# Designing a minibinder against ribosomal protein uS10

The target is small ribosomal subunit protein uS10 from Synechococcus sp.

Target sequence: MSTAIAQQKIRIRLKAFDRRMLDLSCDKIIETADNTAATAIGPIPLPTKRKIYCVLRSPHVDKDSREHFETRTHRRIIDIYSPSAKTIDALMKLDLPSGVDIEVKL

Starting binder sequence: SEEDVEEGRAYGEYIINRVRRLLKEGRMTVEQLKVFITRQKEILEEYPDLSEEMKEEFRNLIRRLEEILAEQ

Computed backbone of the complex, before any changes:
């Protein structure tokens, strides 16, 4: 596969509500890159996104019984330089938990 | 924020431990370490979302990596 010449870097964005699952996923990706001799940079910790929203519990309950919810989205970026076909193949085979959202950008 | 400082420090310690282990095991050469440091410096310029606290921890990390390189 000759795609490695056209690519200098793979950028992997990881997001999760669960910090521990996020960090485990990042460790797996980093170890895969290390085992295939690619240069992996990261996991770069980006600021945690916080979102607060208000939900009425039921249309039958008055407005004073509203509930407030806070979600925290932890974010990491991994850049992998000079990935070989072996690196890409191994990354595609990784079994990552479903709670971790992964975006790959070439 | 205090969370950003803690995450930046944890990242720095993670990277230092990883680099030292790879060097000790012979899995990273001095030339690869030089490239690694160059890529770490590029992060400060490429990621505008980094907080100032995280950027400071990144600068500390780069300083420590250059010290490791000088030991080689």
């Amino acid at each position: 596969m000759s795609t490695a010449i056209a690519q200098q870097k793979i950028r992997i964005r990881l997001k999760a509500f669960d910090r521990r699952m996020l960090d485990l996923s990042c460790d797996k990706i980093i170890e895969t890159a290390d085992n295939t001799a690619a240069t992996a940079i990261g996991p770069i910790p980006l600021p945690t996104k916080r979102k607060i929203y208000c939900v009425l519990r039921s249309p039958h309950v008055d407005k004073d019984s509203r509930e407030h919810f806070e979600t925290r989205t932890h974010r990491r970026i991994i850049d992998i330089y000079s990935p070989s076909a072996k690196t890409i193949d191994a990354l595609m085979k990784l079994d990552l938990p479903s709670g971790v959202d992964i975006e790959v950008k070439l | 924020s205090e969370e950003d400082v803690e995450e930046g420090r944890a990242y720095g310690e993670y990277i230092i431990n990883r680099v030292r282990r790879l060097l000790k095991e012979g899995r990273m050469t001095v030339e690869q370490l030089k490239v690694f440091i160059t890529r770490q410096k590029e992060i400060l310029e490429e990621y505008p979302d980094l907080s100032e606290e995280m950027k400071e921890e990144f600068r500390n990390l780069i300083r420590r990596l250059e010290e490791i390189l000088a030991e080689q």

All structures here are predicted, and every effect is computed at the modelled interface rather than measured.

## Mutant 1

Changing the starting binder by Leu22His, Glu42Met and Glu46Val is expected to hurt. Met42 gains contact with target Ile41, but valine cannot keep Glu46's salt bridges to target Lys9 and Arg11. The binder shifts, and its Tyr14 leaves target Pro43. The starting design remains the baseline.

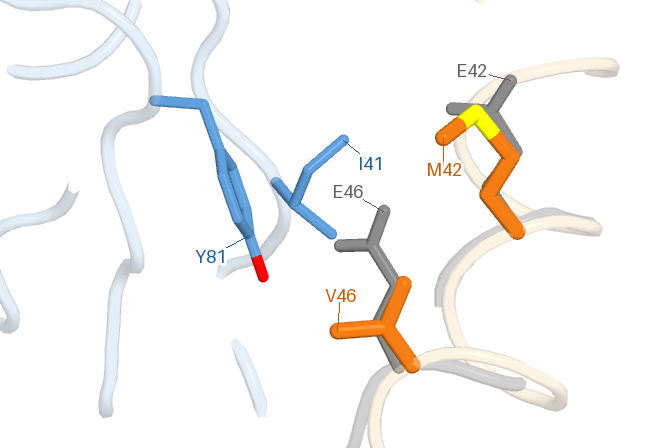
Glu46Val and Glu42Met near target Ile41 and Tyr81, with the old binder overlaid on the new pose, old side chains gray, new ones orange and target residues blue. Each close-up shows one of several predicted models, with close polar atoms joined by dashes; only those that persist from model to model count as bonds in the text.

## Mutant 2

Tyr11Ala with Asp49Glu is expected to help. In helix 1, Ala11 keeps only the contact with target Pro45, while binder Tyr14 and Ile15 settle against target Ile30 and Gly42, perhaps because a bulky ring is gone. The longer loop residue Glu49 keeps the salt bridge to target Arg75 and also reaches Arg13 and Leu46. Both changes enter the baseline.

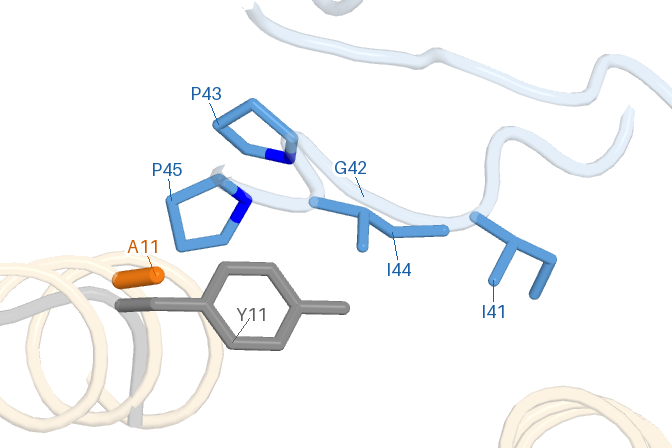
Tyr11Ala beside the target stretch from Ile41 to Pro45.

## Mutant 3

Ile15Arg and Arg18Gln are expected to hurt badly. In the baseline, Ile15 rests on target Gly42, while Arg18 lies against target Ile30, pairs with Asp34 and hydrogen-bonds to the Ala40 backbone. The mutant cannot be placed reliably, so disruption of this patch is only a plausible explanation.

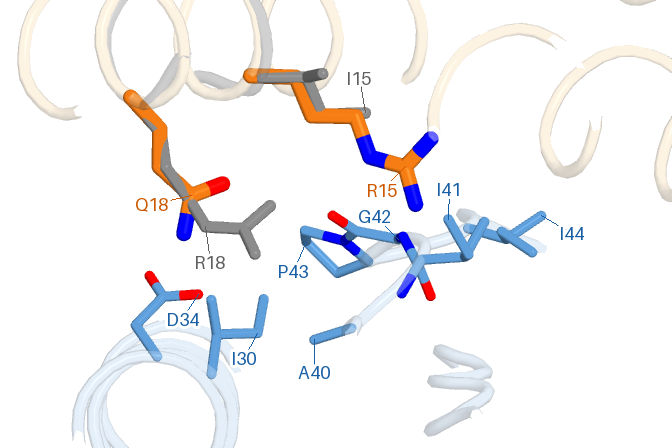
Arg18Gln and Ile15Arg overlaid on the baseline pose, near target Ile30, Asp34, Ala40 and Gly42.

## Mutant 4

Though conservative, Glu7Asp and Ile15Leu are expected to hurt greatly. Asp7 keeps the salt bridge to target Arg76 and adds one to Arg19, but gives up packing against Pro45. Leu15 only grazes target Gly42. Poorer packing along helix 1 may outweigh the extra charge pair.

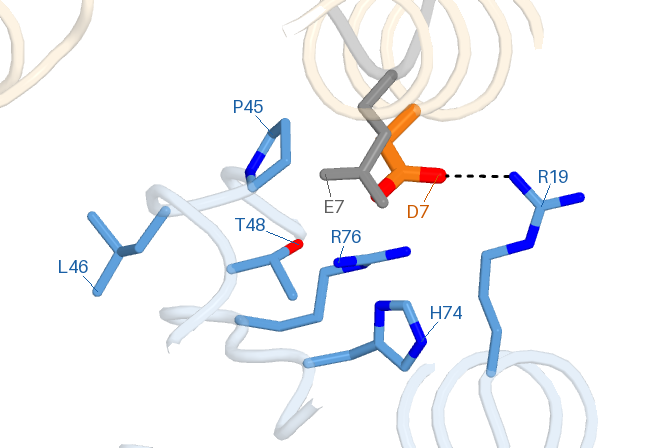
Glu7Asp with target Arg19, Pro45 and Arg76.

## Mutant 5

Pairing Glu7Trp with Gln40Ile is expected to hurt severely. Trp7 spreads over target Arg19, Asp23, Pro45 and Arg76, and Ile40 meets target Ile41. The salt bridges from binder positions 7 and 46 to target Arg76 and Lys9 disappear. Added hydrophobic contact does not guarantee a better prediction.

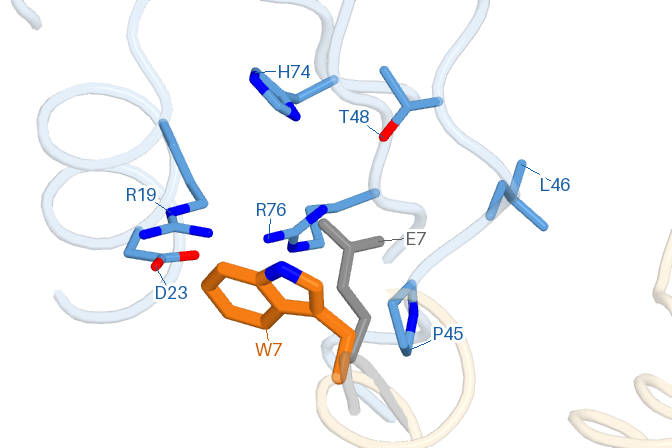
Glu7Trp among target Arg19, Asp23, Pro45 and Arg76.

## Mutant 6

Together, Arg18Glu, Leu22Val and Glu46Met are expected to hurt a great deal. Glu18 loses all of arginine's contacts, plausibly repelled by target Asp34, and Met46 cannot pair with target Lys9 or Arg11. Val22 finds target Thr39, but the binder moves and its Tyr14 loses its hold.

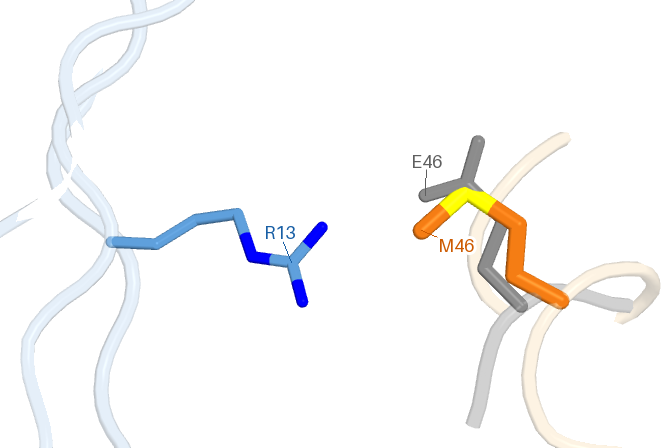
Glu46Met near target Arg13, with the old binder overlaid on the new pose.

## Mutant 7

Asp4Pro, Glu7His and Glu49Asn are expected to hurt heavily. They remove the charges that paired with target Arg76, Arg13 and Arg75, and proline may disturb helix 1. No dependable binding arrangement emerges, so the cause stays uncertain.

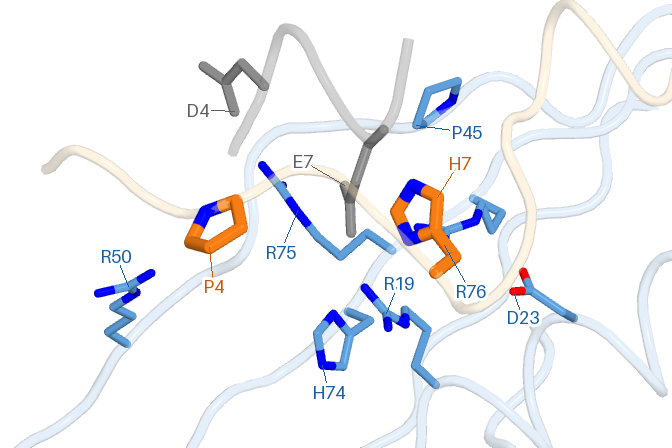
Glu7His and Asp4Pro overlaid on the baseline pose, near target Pro45, Arg50 and Arg76.

## Mutant 8

Arg18Lys and Arg27Lys preserve charge, yet are expected to hurt sharply. Lys18 retains arginine's contacts with target Ile30, Asp34 and Ala40. Lys27 drops the loop's hydrogen bond to target Asn35, and binder Glu49 releases target Arg13. These modest differences do not readily explain so large an effect.

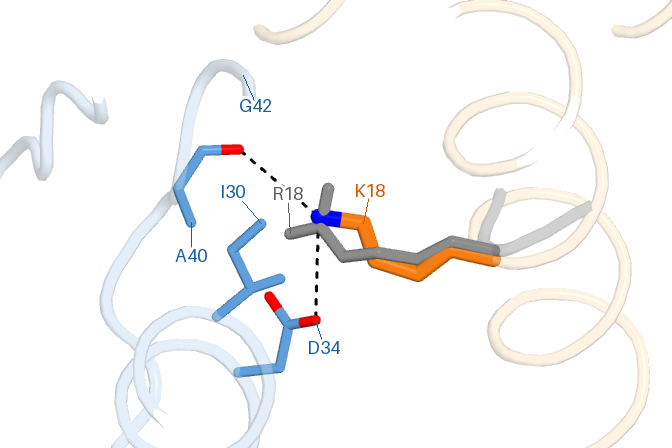
Arg18Lys beside target Ile30, Asp34 and Ala40.

## Mutant 9

The combination of Arg39Ile, Glu42Val and Met54His is expected to hurt greatly. Baseline Arg39 lies against target Ile41 and Tyr81, and Met54, in helix 3, covers target Pro45 to Pro47. Polar histidine may suit that nonpolar loop poorly, but the mutant's placement is too uncertain to tell.

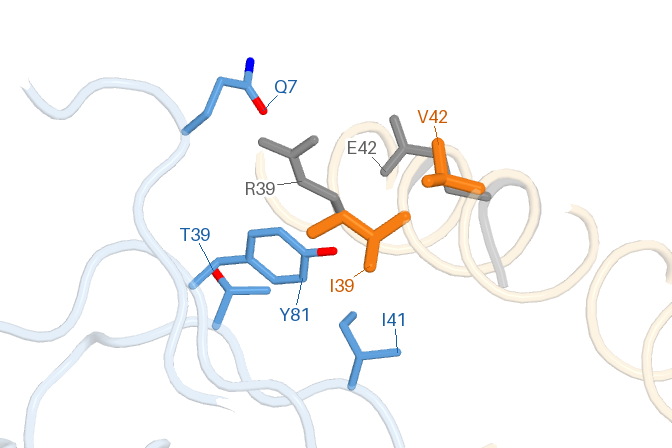
Arg39Ile and Glu42Val overlaid on the baseline pose, near target Ile41 and Tyr81.

## Mutant 10

Leu22His, Glu46Asp and Met54Phe are expected to hurt badly. The shorter Asp46 holds target Arg11 but misses Lys9. Rigid Phe54 keeps target Pro45 while losing Leu46 and Pro47, suggesting that flexible methionine follows this loop better. Binder Glu49 also loses its salt bridges.

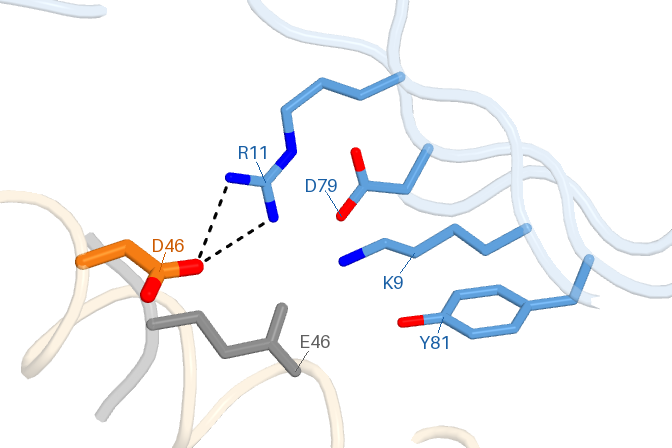
Glu46Asp with target Lys9, Arg11 and Asp79.

## Mutant 11

Introducing Glu7Pro, Glu46Gly and Leu50Val is expected to hurt severely. The glutamates that paired with target Arg76, Lys9 and Arg11 give way to residues that tend to destabilize helices. Either effect could matter, but the model offers no trustworthy complex to inspect.

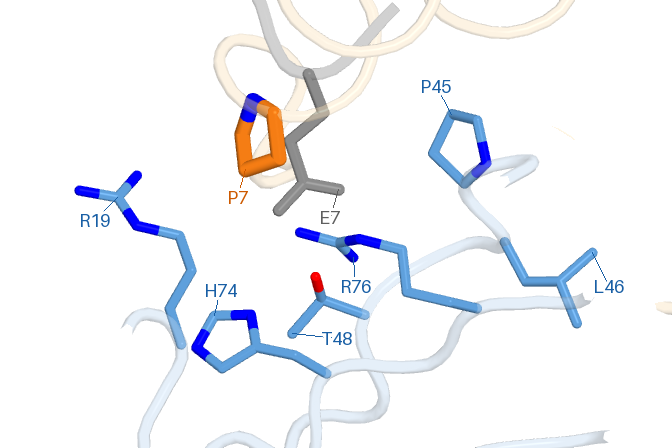
Glu7Pro near target Pro45 and Arg76.

## Mutant 12

Phe36Trp with Phe58Gln is expected to hurt a great deal. Trp36 still meets target Ile41, but Gln58 only brushes target Ile44 and Pro45. Binder Ile43 and Tyr47 also come away from target Ile41 and Ile44, which suggests a wider loosening of hydrophobic packing.

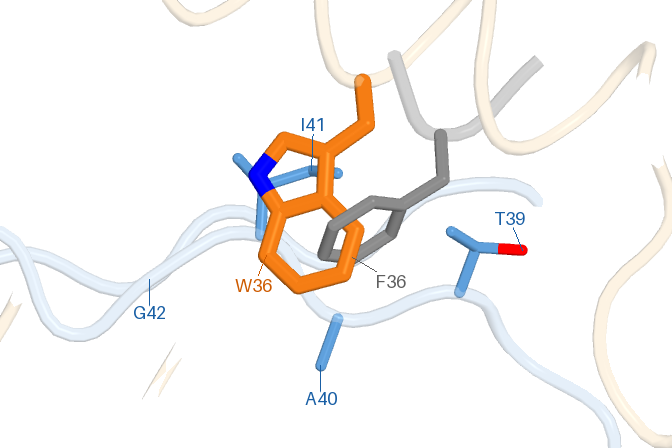
Phe36Trp beside target Thr39 to Gly42.

## Mutant 13

Gly8Tyr, Ala11Leu and Arg39Pro are expected to hurt heavily. Tyr8 and Leu11 add contacts around target Pro45, but the binder shifts, and its positions 39 and 43 leave target Ile41. Extra bulk in helix 1 and a proline within helix 2 are both possible causes.

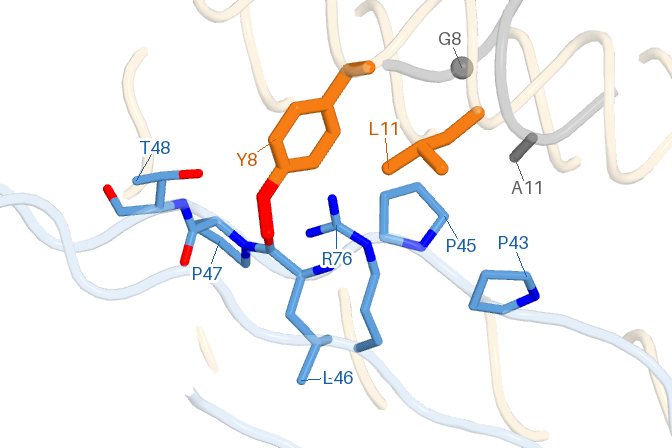
Ala11Leu and Gly8Tyr with target Pro43, Pro45, Leu46 and Pro47.

## Mutant 14

Ile43His and Glu46Leu are expected to make little difference. His43 trades packing against target Ile41 and Ile44 for a hydrogen bond to Asp79. Leu46 loses the salt bridges to target Lys9 and Arg11, but also removes a negative charge near Asp79. Gains and losses may cancel, and neither change is kept.

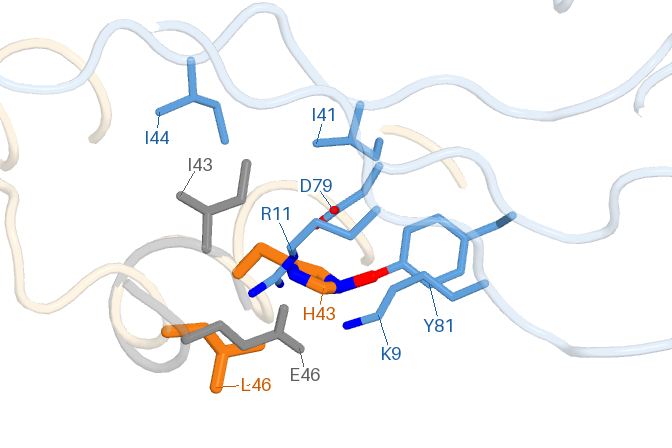
Ile43His and Glu46Leu near target Lys9, Arg11, Ile41 and Asp79.

## Mutant 15

Glu3Gln plus Phe36Tyr is expected to hurt. Neutral Gln3 loses the salt bridge to target Arg50, while Tyr36 keeps target Ile41 and adds Thr39. The cost could come from the lost charge or from placing a hydroxyl by a hydrophobic patch.

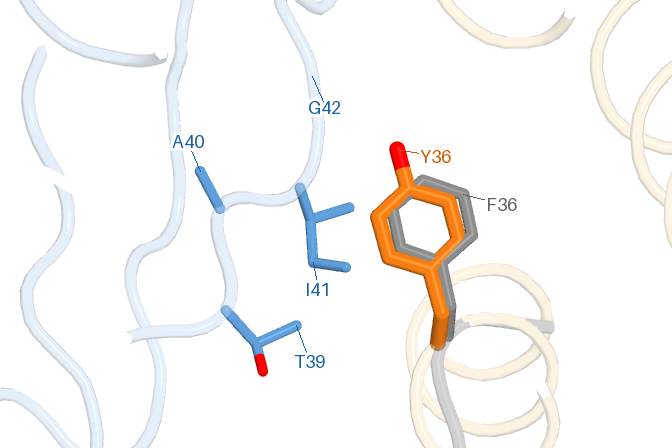
Phe36Tyr beside target Thr39 and Ile41.

## Mutant 16

Glu2Asn, Glu7Thr and Phe58Val are expected to help. Thr7 keeps target Pro45 without the salt bridge to Arg76. Asn2 makes no lasting contact, and Val58 gives up phenylalanine's packing. The benefit may be indirect, since binder Glu3 now pairs with target Arg72 and binder Asp4 hydrogen-bonds to target Thr48. This mutant becomes the baseline.

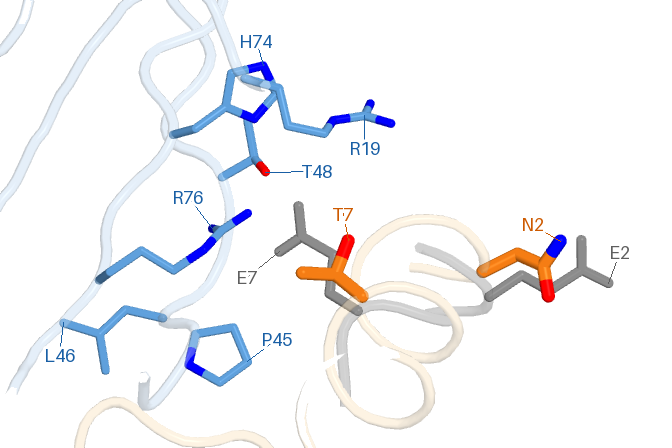
Glu7Thr and Glu2Asn with target Pro45, Thr48 and Arg76.

## Mutant 17

Adding Met28Phe, Arg39Ser and Leu50Tyr is expected to help. Two loop positions that offered little contact now engage: Phe28 covers target Thr39, Ile41 and Tyr81, while Tyr50 lies on target Leu46 and Pro47 and hydrogen-bonds to the Pro45 backbone. In the shifted pose, small Ser39 hydrogen-bonds to target Arg11 and Asp79. All three changes are carried forward, their individual shares unknown.

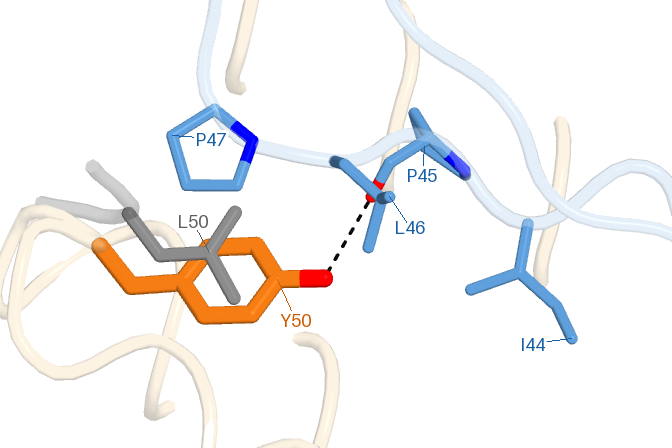
Leu50Tyr beside target Ile44 to Pro47, with the old binder overlaid on the new pose.

## Mutant 18

Ser1Asp, Val35Asp and Glu53Ala are expected to be roughly neutral. Asp1 pairs with target Arg50, and Asp35 bonds to target Lys9 and Tyr81, while Ala53 has no steady partner. Binder Ser39 exchanges target Arg11 and Asp79 for Lys9, possibly offsetting the gains. The baseline stands.

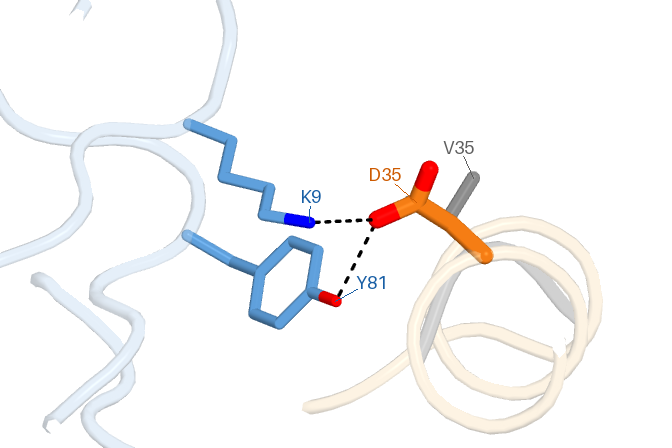
Val35Asp with target Lys9 and Tyr81.

## What the target asks of a binder

Mutant 17 is the best design, with predicted binding far better than the start. It carries Glu2Asn, Glu7Thr, Tyr11Ala, Met28Phe, Arg39Ser, Asp49Glu, Leu50Tyr and Phe58Val.

Final sequence: SNEDVETGRAAGEYIINRVRRLLKEGRFTVEQLKVFITSQKEILEEYPEYSEEMKEEVRNLIRRLEEILAEQ

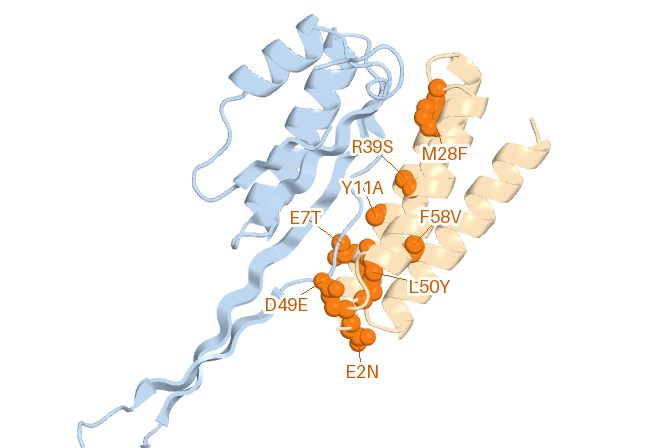
The final complex, with the target pale blue, the binder pale orange and side chains that differ from the start as orange spheres.

The predictions favor aromatic side chains over two target patches: binder Phe28 and Phe36 on target Ile41 and Tyr81, and binder Tyr47 and Tyr50 on target Leu46 and Pro47. Small residues suit binder positions 7 and 11, facing target Pro45, and a small polar one suits position 39.

Around this core, the favored design matches charges: binder Arg18 and Arg27 meet target Asp34, while binder Glu3, Glu46 and Glu49 meet target Arg19, Arg13 and Arg75. Not every salt bridge is needed, as Thr7 and Leu46 in the binder show.

The predictions discourage replacing binder Arg18, Ile15 or Met54, putting proline in the helices, and adding bulk at binder positions 7, 8 and 11. Because every mutant combines changes, these preferences for single positions remain inferences.